# Fitting a nanobody to the sheet face of HPr

An exposed β-sheet poses a mixed chemical problem: a binder must cover its nonpolar side chains while accommodating the acids and bases around them. Here the sheet belongs to HPr, the phosphocarrier protein of the phosphotransferase system, from Thermosulfurimonas, and the binder is a 126-residue nanobody. All structures and binding outcomes are computed predictions, untested by experiment.

Target sequence: MKIEEEIEIKGRLGLHARPAAKLAKALNGLKAQVLIGRGEKLVDARSILDVLTLAASAGTRLRIVAEGEEAEKALNEIKRVLEAYA

Starting nanobody: EVQLLESGGGLVQAGDSLRLSCAASGRTFSIFLMGWFRQAPGKEREFVAAIILRVRVTYYADSVKGRFTISRDNAKNTVYLQMNSLKPEDTAIYYCAADLKREVLNPRDPEQYDYWGQGTQVTVSS

Structure prediction before any mutation:
Amino acid sequence: MKIEEEIEIKGRLGLHARPAAKLAKALNGLKAQVLIGRGEKLVDARSILDVLTLAASAGTRLRIVAEGEEAEKALNEIKRVLEAYA
Amino acid sequence: EVQLLESGGGLVQAGDSLRLSCAASGRTFSIFLMGWFRQAPGKEREFVAAIILRVRVTYYADSVKGRFTISRDNAKNTVYLQMNSLKPEDTAIYYCAADLKREVLNPRDPEQYDYWGQGTQVTVSS
């Protein structure tokens, strides 16, 4: 199962180290491959350092691609984490 | 280490179809991105198509959209390039490329890819 969605970063500090770490933790153990990025750039959502390379400030629209048995759960976890930093 | 072997090239007529294969060996479970590039005599190597294997996200050069399809074999470490409606300007050596980094910065840039095959010739005559 493959799900692709675009999400706007709303937190004033953007996608900084704390939400990036929370994303990696929330995705731990889920049966899905998850990429996050902008335009044609996509990185492993479980890699805190790679996520930080996106330099996603407030207002950035992020592309999320999840594929696997738990793709929908993974997308929902990403939304939950990002909303907590809105 | 990863080794790539292209096959399926040949001489065809304009309008024909051809399918290229790229078989990967070695540390294949680590391969993240695979792509196809081509190089005509006297020209720079040109991006054709790429696929992120595990999520099956695809990228295409504008010149081949709608005619070429990149795909993967789920059971094998093989990537295919289905080339339909071939034109003389598709004549080139086609190279398979692979990358193990879990990030795609620019899939159209040859520098994205660390591993390359030796190439297979595709010739399209009028």

Numbering is sequential along each chain and follows no antibody scheme. Target residues are marked "HPr"; all others are the binder's.

At the start, CDR1 and CDR2 cover the nonpolar HPr Leu35, Leu42 and Val65, while CDR3 runs along HPr Glu40 to Asp44. Each mutant is made from, and compared with, the best design so far, called the reference.

## Mutant 1

Computationally, the binder carrying Pro107→Lys/Arg108→Thr binds less favorably than the reference. In the starting CDR3, Pro107 rests against HPr Glu40 and Arg108 forms a salt bridge with it. The mutant cannot be placed reliably, so loss of the charge pair or of proline's rigidity is only a possible cause. Neither swap is kept.

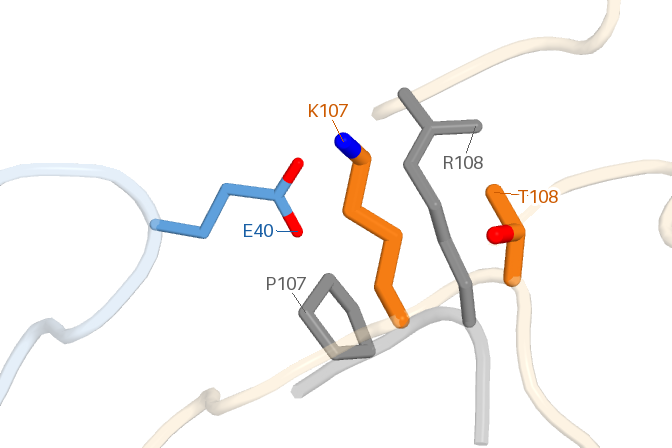
Pro107→Lys/Arg108→Thr beside HPr Glu40, with old side chains gray, new ones orange and target residues blue. The close-ups each come from a single predicted structure, whose polar contacts are dashed; some don't hold up in repeat predictions, and the text doesn't count them.

## Mutant 2

When Lys101→Arg/Arg102→Lys is modeled, the complex is essentially unaffected. Position 101 makes no lasting contact in either form. Arg102 pairs with HPr Asp44, whereas Lys102 only grazes HPr Val43 and Asp44, suggesting that this salt bridge contributes little. The reference stands.

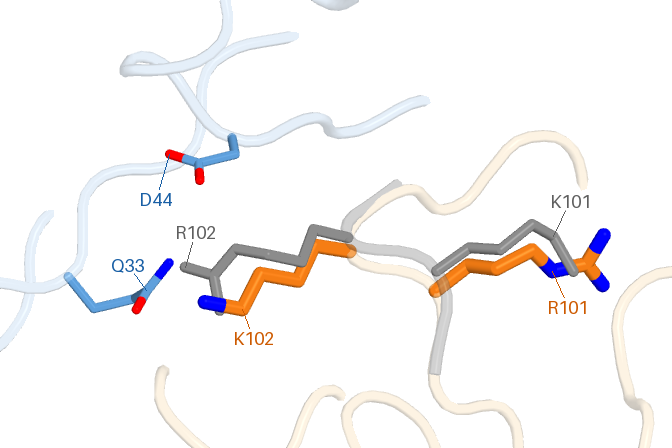
Lys101→Arg/Arg102→Lys with HPr Gln33 and Asp44.

## Mutant 3

With Val57→Phe/Arg102→Asn/Glu103→Lys, the binder is predicted to bind far more readily. In CDR2, Phe57 retains valine's contacts with HPr Leu42 and Val65, and its larger ring also reaches HPr Glu4 and Arg63. In CDR3, position 103 still lies against HPr Val43, but an acid close to HPr Asp50 becomes a base that pairs with it. Asn102 gives up the bridge to HPr Asp44.

Broader packing and the replacement of repulsion by attraction plausibly explain the gain, though their shares cannot be separated. This mutant becomes the reference.

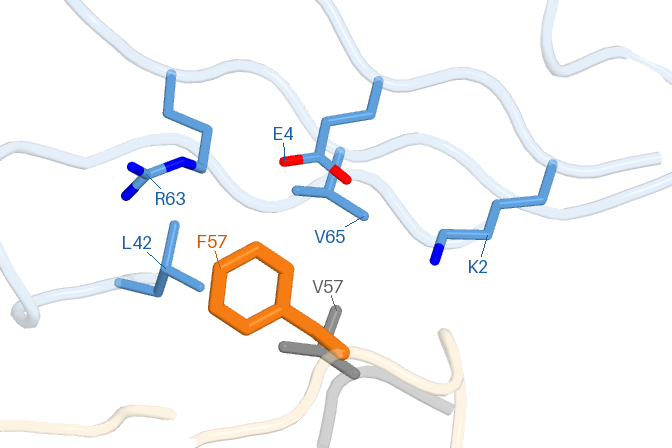
Val57→Phe among HPr Glu4, Leu42, Arg63 and Val65.

## Mutant 4

In silico, Arg54→Lys/Phe57→Ile should leave affinity about the same. Position 54, in CDR2, shifts from HPr Gln33 to HPr Glu67. Ile57 misses HPr Glu4 but keeps HPr Leu42, Arg63 and Val65. Elsewhere, Arg56 loses its bonds to HPr Lys2 and Glu67, Ile52 leaves HPr Leu42, and Lys103 adds packing against HPr Asp50. In this setting, an aromatic ring at 57 appears dispensable. The reference is unchanged.

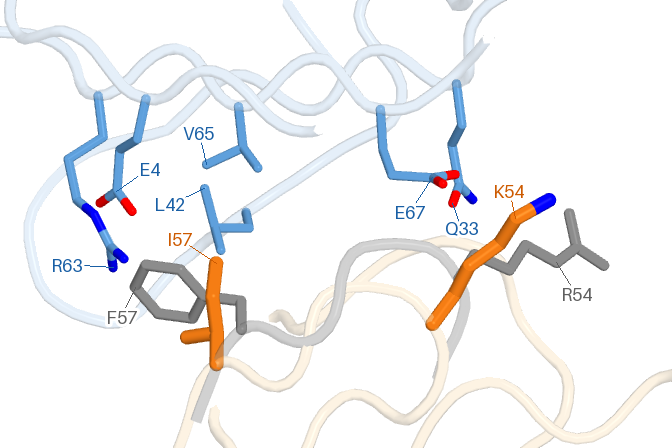
Arg54→Lys/Phe57→Ile with HPr Gln33, Leu42, Arg63, Val65 and Glu67.

## Mutant 5

The predicted outcome of Leu105→Glu/Pro110→Thr for engagement of the target is an improvement. Leu105, in CDR3, simply leans on HPr Lys41; glutamate preserves that contact and adds a salt bridge. Position 110 has no steady contact before or after, making the new charge pair the likelier cause. Both swaps enter the reference.

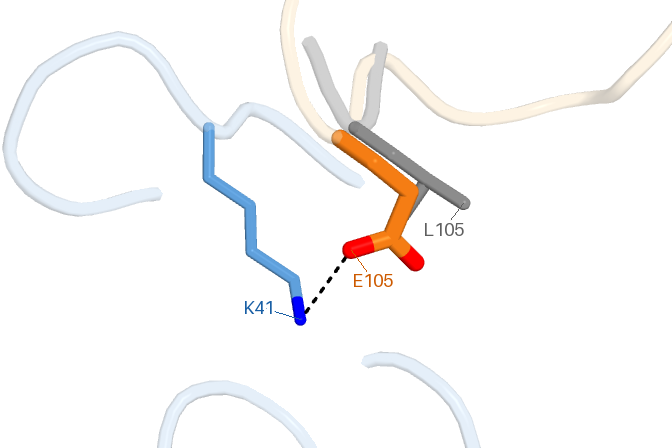
Leu105→Glu beside HPr Lys41.

## Mutant 6

Per the model, Phe57→Val/Lys103→Glu/Glu105→Asp probably impairs recognition severely. Valine no longer reaches HPr Glu4 and Arg63, and Glu103 again sets a negative charge near HPr Asp50. Both Glu103 and Asp105 form salt bridges with HPr Lys41, but these apparently cannot compensate. The swaps are discarded.

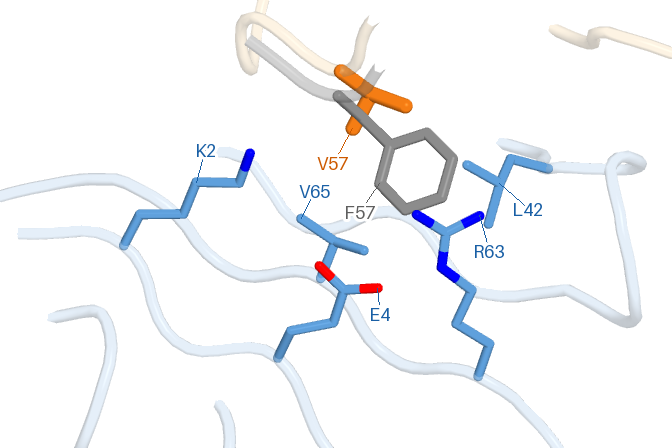
Phe57→Val among HPr Glu4, Leu42, Arg63 and Val65.

## Mutant 7

Computationally, the binder carrying Leu53→Pro/Asp99→Gly binds more favorably than the reference. Neither position 53 in CDR2 nor 99 in CDR3 touches the target steadily, before or after, so contacts do not explain the result. Proline restricts a backbone and glycine frees it, so an effect on loop shape is conceivable. Both swaps are carried forward.

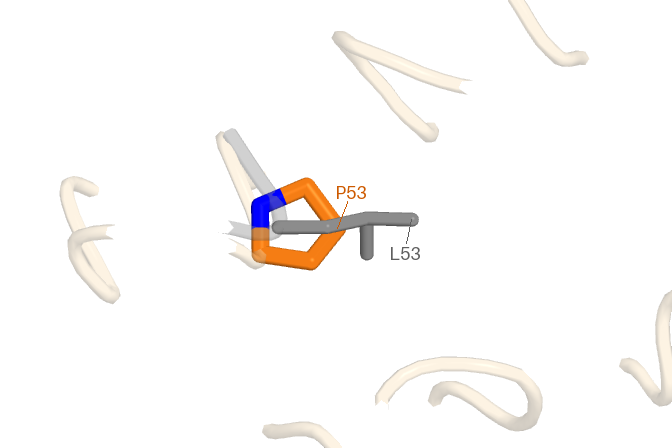
Leu53→Pro, with no target residue near enough to draw.

## Mutant 8

When Val55→His/Phe57→Asp is modeled, the complex is greatly destabilized. In the reference, Val55 contacts HPr Gln33, Leu35, Val65 and Glu67, and with Phe57 it covers much of the nonpolar patch. No dependable binding geometry emerges for the mutant. A likely reason is the cost of stripping water from polar groups to set them against hydrocarbon. The reference stands.

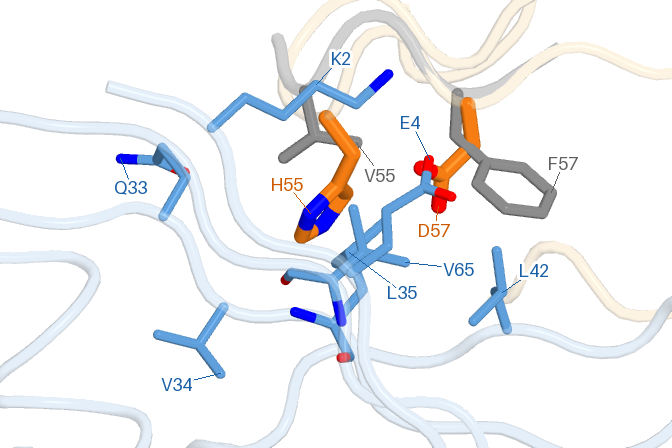
Val55→His/Phe57→Asp laid onto the reference pose, near HPr Leu35, Leu42 and Val65.

## Mutant 9

With Phe57→Val/Lys103→Ile/Glu105→Leu, the binder is expected to bind far less readily. The swaps shrink side chain 57 and remove the charges that pair with HPr Asp50 and Lys41. The new contacts are uncertain, but nonpolar residues cannot reproduce those salt bridges. Nothing is carried forward.

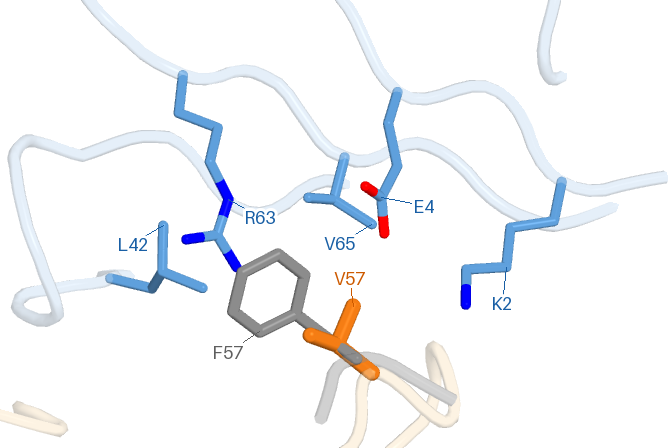
Phe57→Val with HPr Glu4, Leu42, Arg63 and Val65.

## Mutant 10

In silico, Arg56→Asp/Phe57→Ile/Glu105→Leu should lower affinity sharply. Arg56 makes a backbone hydrogen bond to HPr Lys2 and a salt bridge with HPr Glu67, which aspartate could repel. Leu105 cannot pair with the charge of HPr Lys41. The mutant has no trustworthy pose, but since Ile57 is tolerated in mutant 4, suspicion falls mainly on the charge changes. The reference is retained.

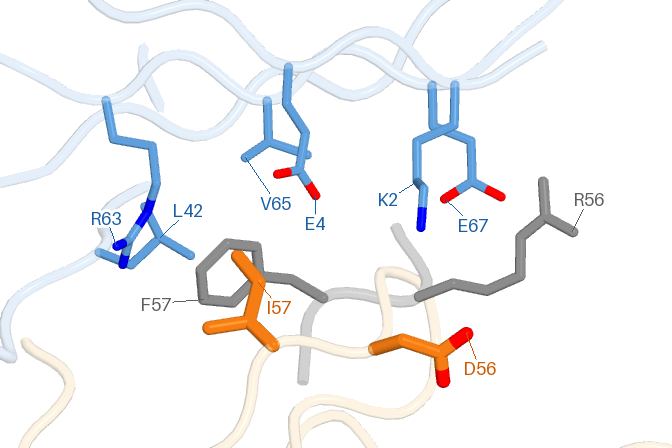
Arg56→Asp/Phe57→Ile with HPr Lys2, Leu42, Val65 and Glu67.

## Mutant 11

The predicted outcome of Arg56→Trp/Tyr59→Arg/Pro107→Asn is a large loss of engagement. Tryptophan removes the charge facing HPr Glu67. Tyr59, in CDR2, normally hydrogen-bonds to the backbone of HPr Glu40, and both it and Pro107 nestle against that residue. With no reliable arrangement for the mutant, any of these changes could be responsible. All are dropped.

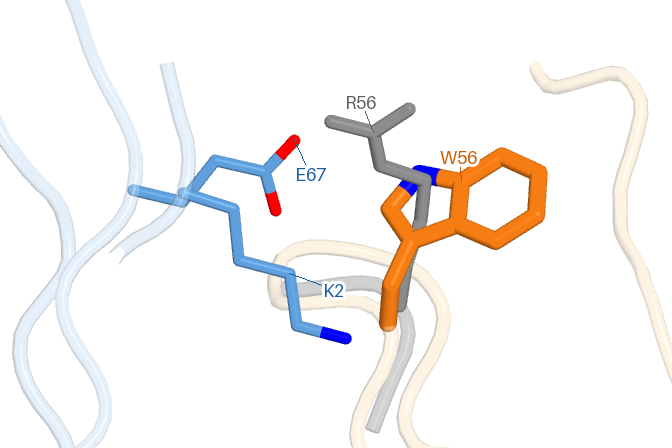
Arg56→Trp beside HPr Lys2 and Glu67.

## Mutant 12

Per the model, Asn106→Met/Pro107→Ile probably impairs recognition greatly. In the reference, Asn106 only brushes HPr Glu40, while Pro107 sits against it. The mutant's placement is unresolved, and it is set aside. Proline may hold this part of CDR3 in shape, which would fit mutants 1 and 11, although none of these changes it alone.

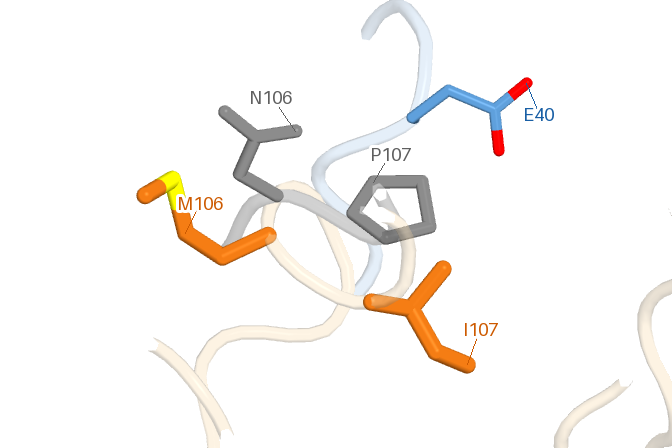
Asn106→Met/Pro107→Ile beside HPr Glu40.

## Mutant 13

Computationally, the binder carrying Val55→Ile/Phe57→Leu/Glu105→Leu binds far less favorably than the reference. Positions 55 and 57, which both meet HPr Val65, stay nonpolar but change shape, while 105 loses the charge facing HPr Lys41. Without a credible pose, poorer fit cannot be distinguished from the missing salt bridge. The reference stays.

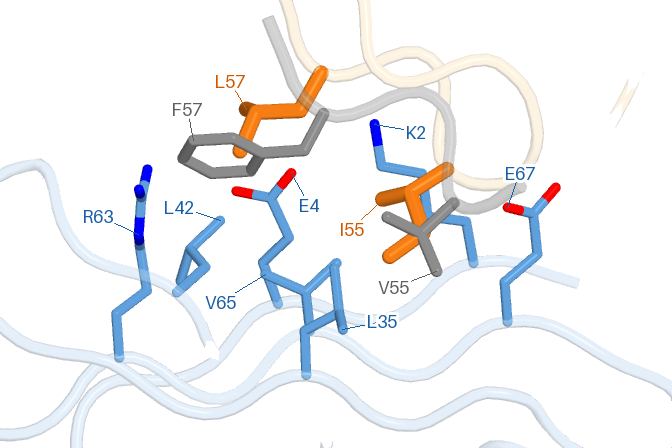
Val55→Ile/Phe57→Leu with HPr Leu35, Leu42 and Val65.

## Mutant 14

When Lys103→Arg/Val104→Leu/Arg108→Lys is modeled, the complex is strongly destabilized. In the reference, Lys103 and Arg108 pair with HPr Asp50 and Glu40, respectively, and Val104 shares a main-chain hydrogen bond with HPr Leu42. Every swap preserves chemical class, yet no clear binding mode remains, suggesting that length and shape matter along CDR3. None is adopted.

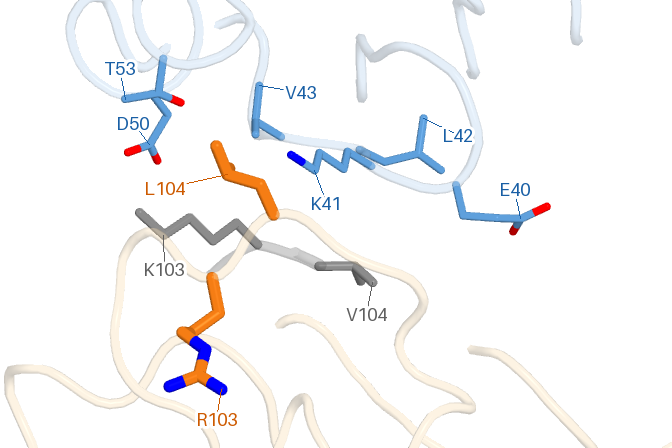
Lys103→Arg/Val104→Leu with HPr Leu42, Val43 and Asp50.

## Mutant 15

With Val55→His/Tyr59→Met, the binder is predicted to bind much less readily. Histidine brings a larger, polar ring to a position facing HPr Leu35 and Val65, and methionine lacks the tyrosine hydroxyl that presumably bonds to the backbone of HPr Glu40. Either could be costly, but the mutant's own contacts cannot be established. The reference is kept.

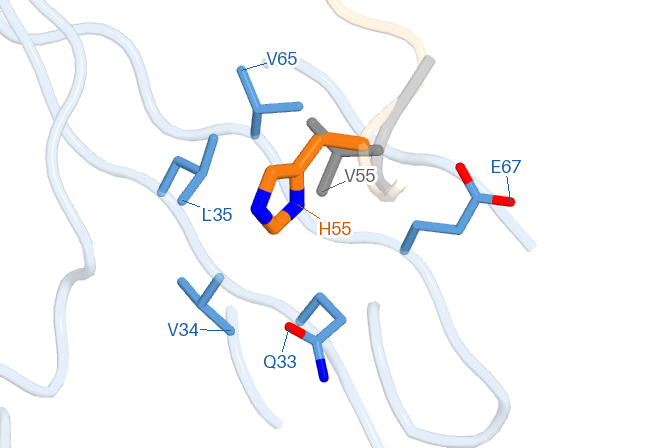
Val55→His laid onto the reference pose, near HPr Gln33, Leu35, Val65 and Glu67.

## Mutant 16

In silico, Phe57→Val/Lys103→Glu/Glu105→Ser should greatly lower affinity. Val57 reaches only HPr Leu42 and Val65. Glu103 keeps HPr Val43 but loses the bridge to HPr Asp50, Ser105 merely skims HPr Glu40 and Lys41, and Pro107 leaves HPr Glu40.

New interactions do appear: Arg54 and Asn102 bond to HPr Asp44, and Val55 makes a backbone hydrogen bond to HPr Lys2. They seem insufficient to offset the losses, and the reference stands.

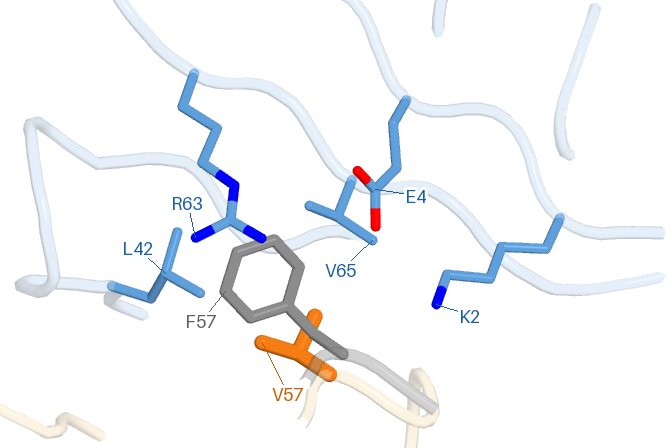
Phe57→Val near HPr Lys2, Glu4, Leu42, Arg63 and Val65.

## Mutant 17

The computed outcome of Asn102→Lys/Lys103→Arg/Glu105→Leu is a large loss of engagement. Asn102 hardly meets HPr Asp44, and lysine there is tolerated in mutant 2. Altered geometry opposite HPr Asp50 and the missing acid opposite HPr Lys41 are therefore likelier causes, though no reliable pose confirms this. The swaps are dropped.

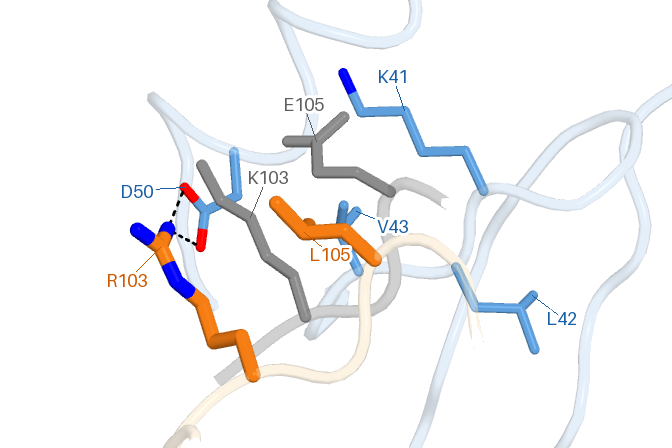
Lys103→Arg/Glu105→Leu with HPr Lys41, Val43 and Asp50.

## Mutant 18

Per the model, Lys103→Ile/Glu105→Leu probably impairs recognition severely. Ile103 still lies against HPr Val43, Leu105 rests on HPr Lys41, and Arg56 gains packing against HPr Glu67, but the salt bridges to HPr Asp50 and Lys41 are gone. Because Phe57 is untouched, this is the clearest sign that the charges at 103 and 105, taken together, supply something that packing cannot. The reference is unchanged.

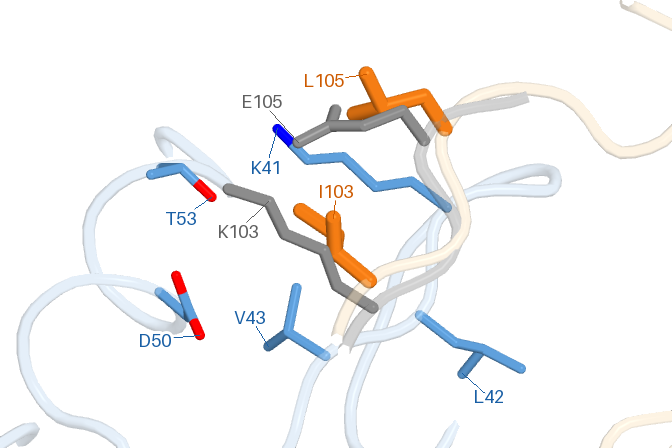
Lys103→Ile/Glu105→Leu with HPr Lys41, Val43 and Asp50.

## The resulting design

The best design is mutant 7, which differs from the start by Leu53→Pro/Val57→Phe/Asp99→Gly/Arg102→Asn/Glu103→Lys/Leu105→Glu/Pro110→Thr. It is predicted to bind far better than the starting nanobody, with moderate confidence in the modeled interface.

Final sequence: EVQLLESGGGLVQAGDSLRLSCAASGRTFSIFLMGWFRQAPGKEREFVAAIIPRVRFTYYADSVKGRFTISRDNAKNTVYLQMNSLKPEDTAIYYCAAGLKNKVENPRDTEQYDYWGQGTQVTVSS

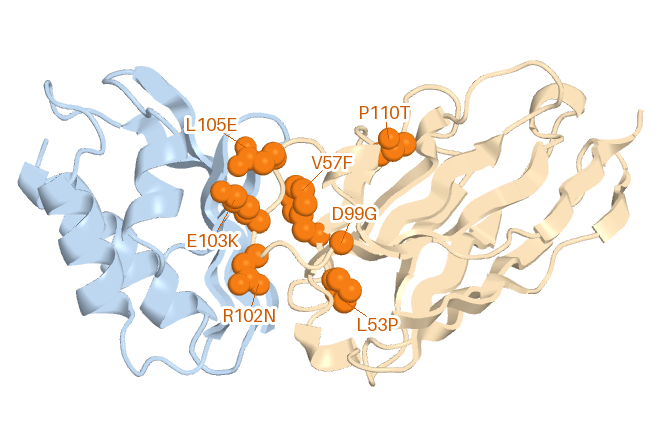
The whole final complex, with HPr pale blue, the binder pale orange and side chains that differ from the start as orange spheres.

## What this target wants from a binder

The predictions favor nonpolar cover for HPr Leu35, Leu42 and Val65, supplied by Phe32, Ile52, Val55 and a bulky hydrophobic residue at 57. Phenylalanine serves there, and isoleucine is comparable in one combination.

Around this patch they favor complementary charges, especially Lys103 opposite HPr Asp50 and Glu105 opposite HPr Lys41. Arg56 pairs with HPr Glu67, Val104 bonds to the main chain of HPr Leu42, and Tyr59, Pro107 and Arg108 surround HPr Glu40. A salt bridge from 102 appears unnecessary, while Pro53 and Gly99 are favored as a pair without steady contact.

The predictions disfavor combinations that put polar residues at 55 and 57, reverse the charge at 103, remove the charges at 103 and 105, or disturb the group around HPr Glu40. Even conservative CDR3 swaps can be costly together. Since every mutant combines swaps, these preferences are firmer for groups of positions than for any single residue.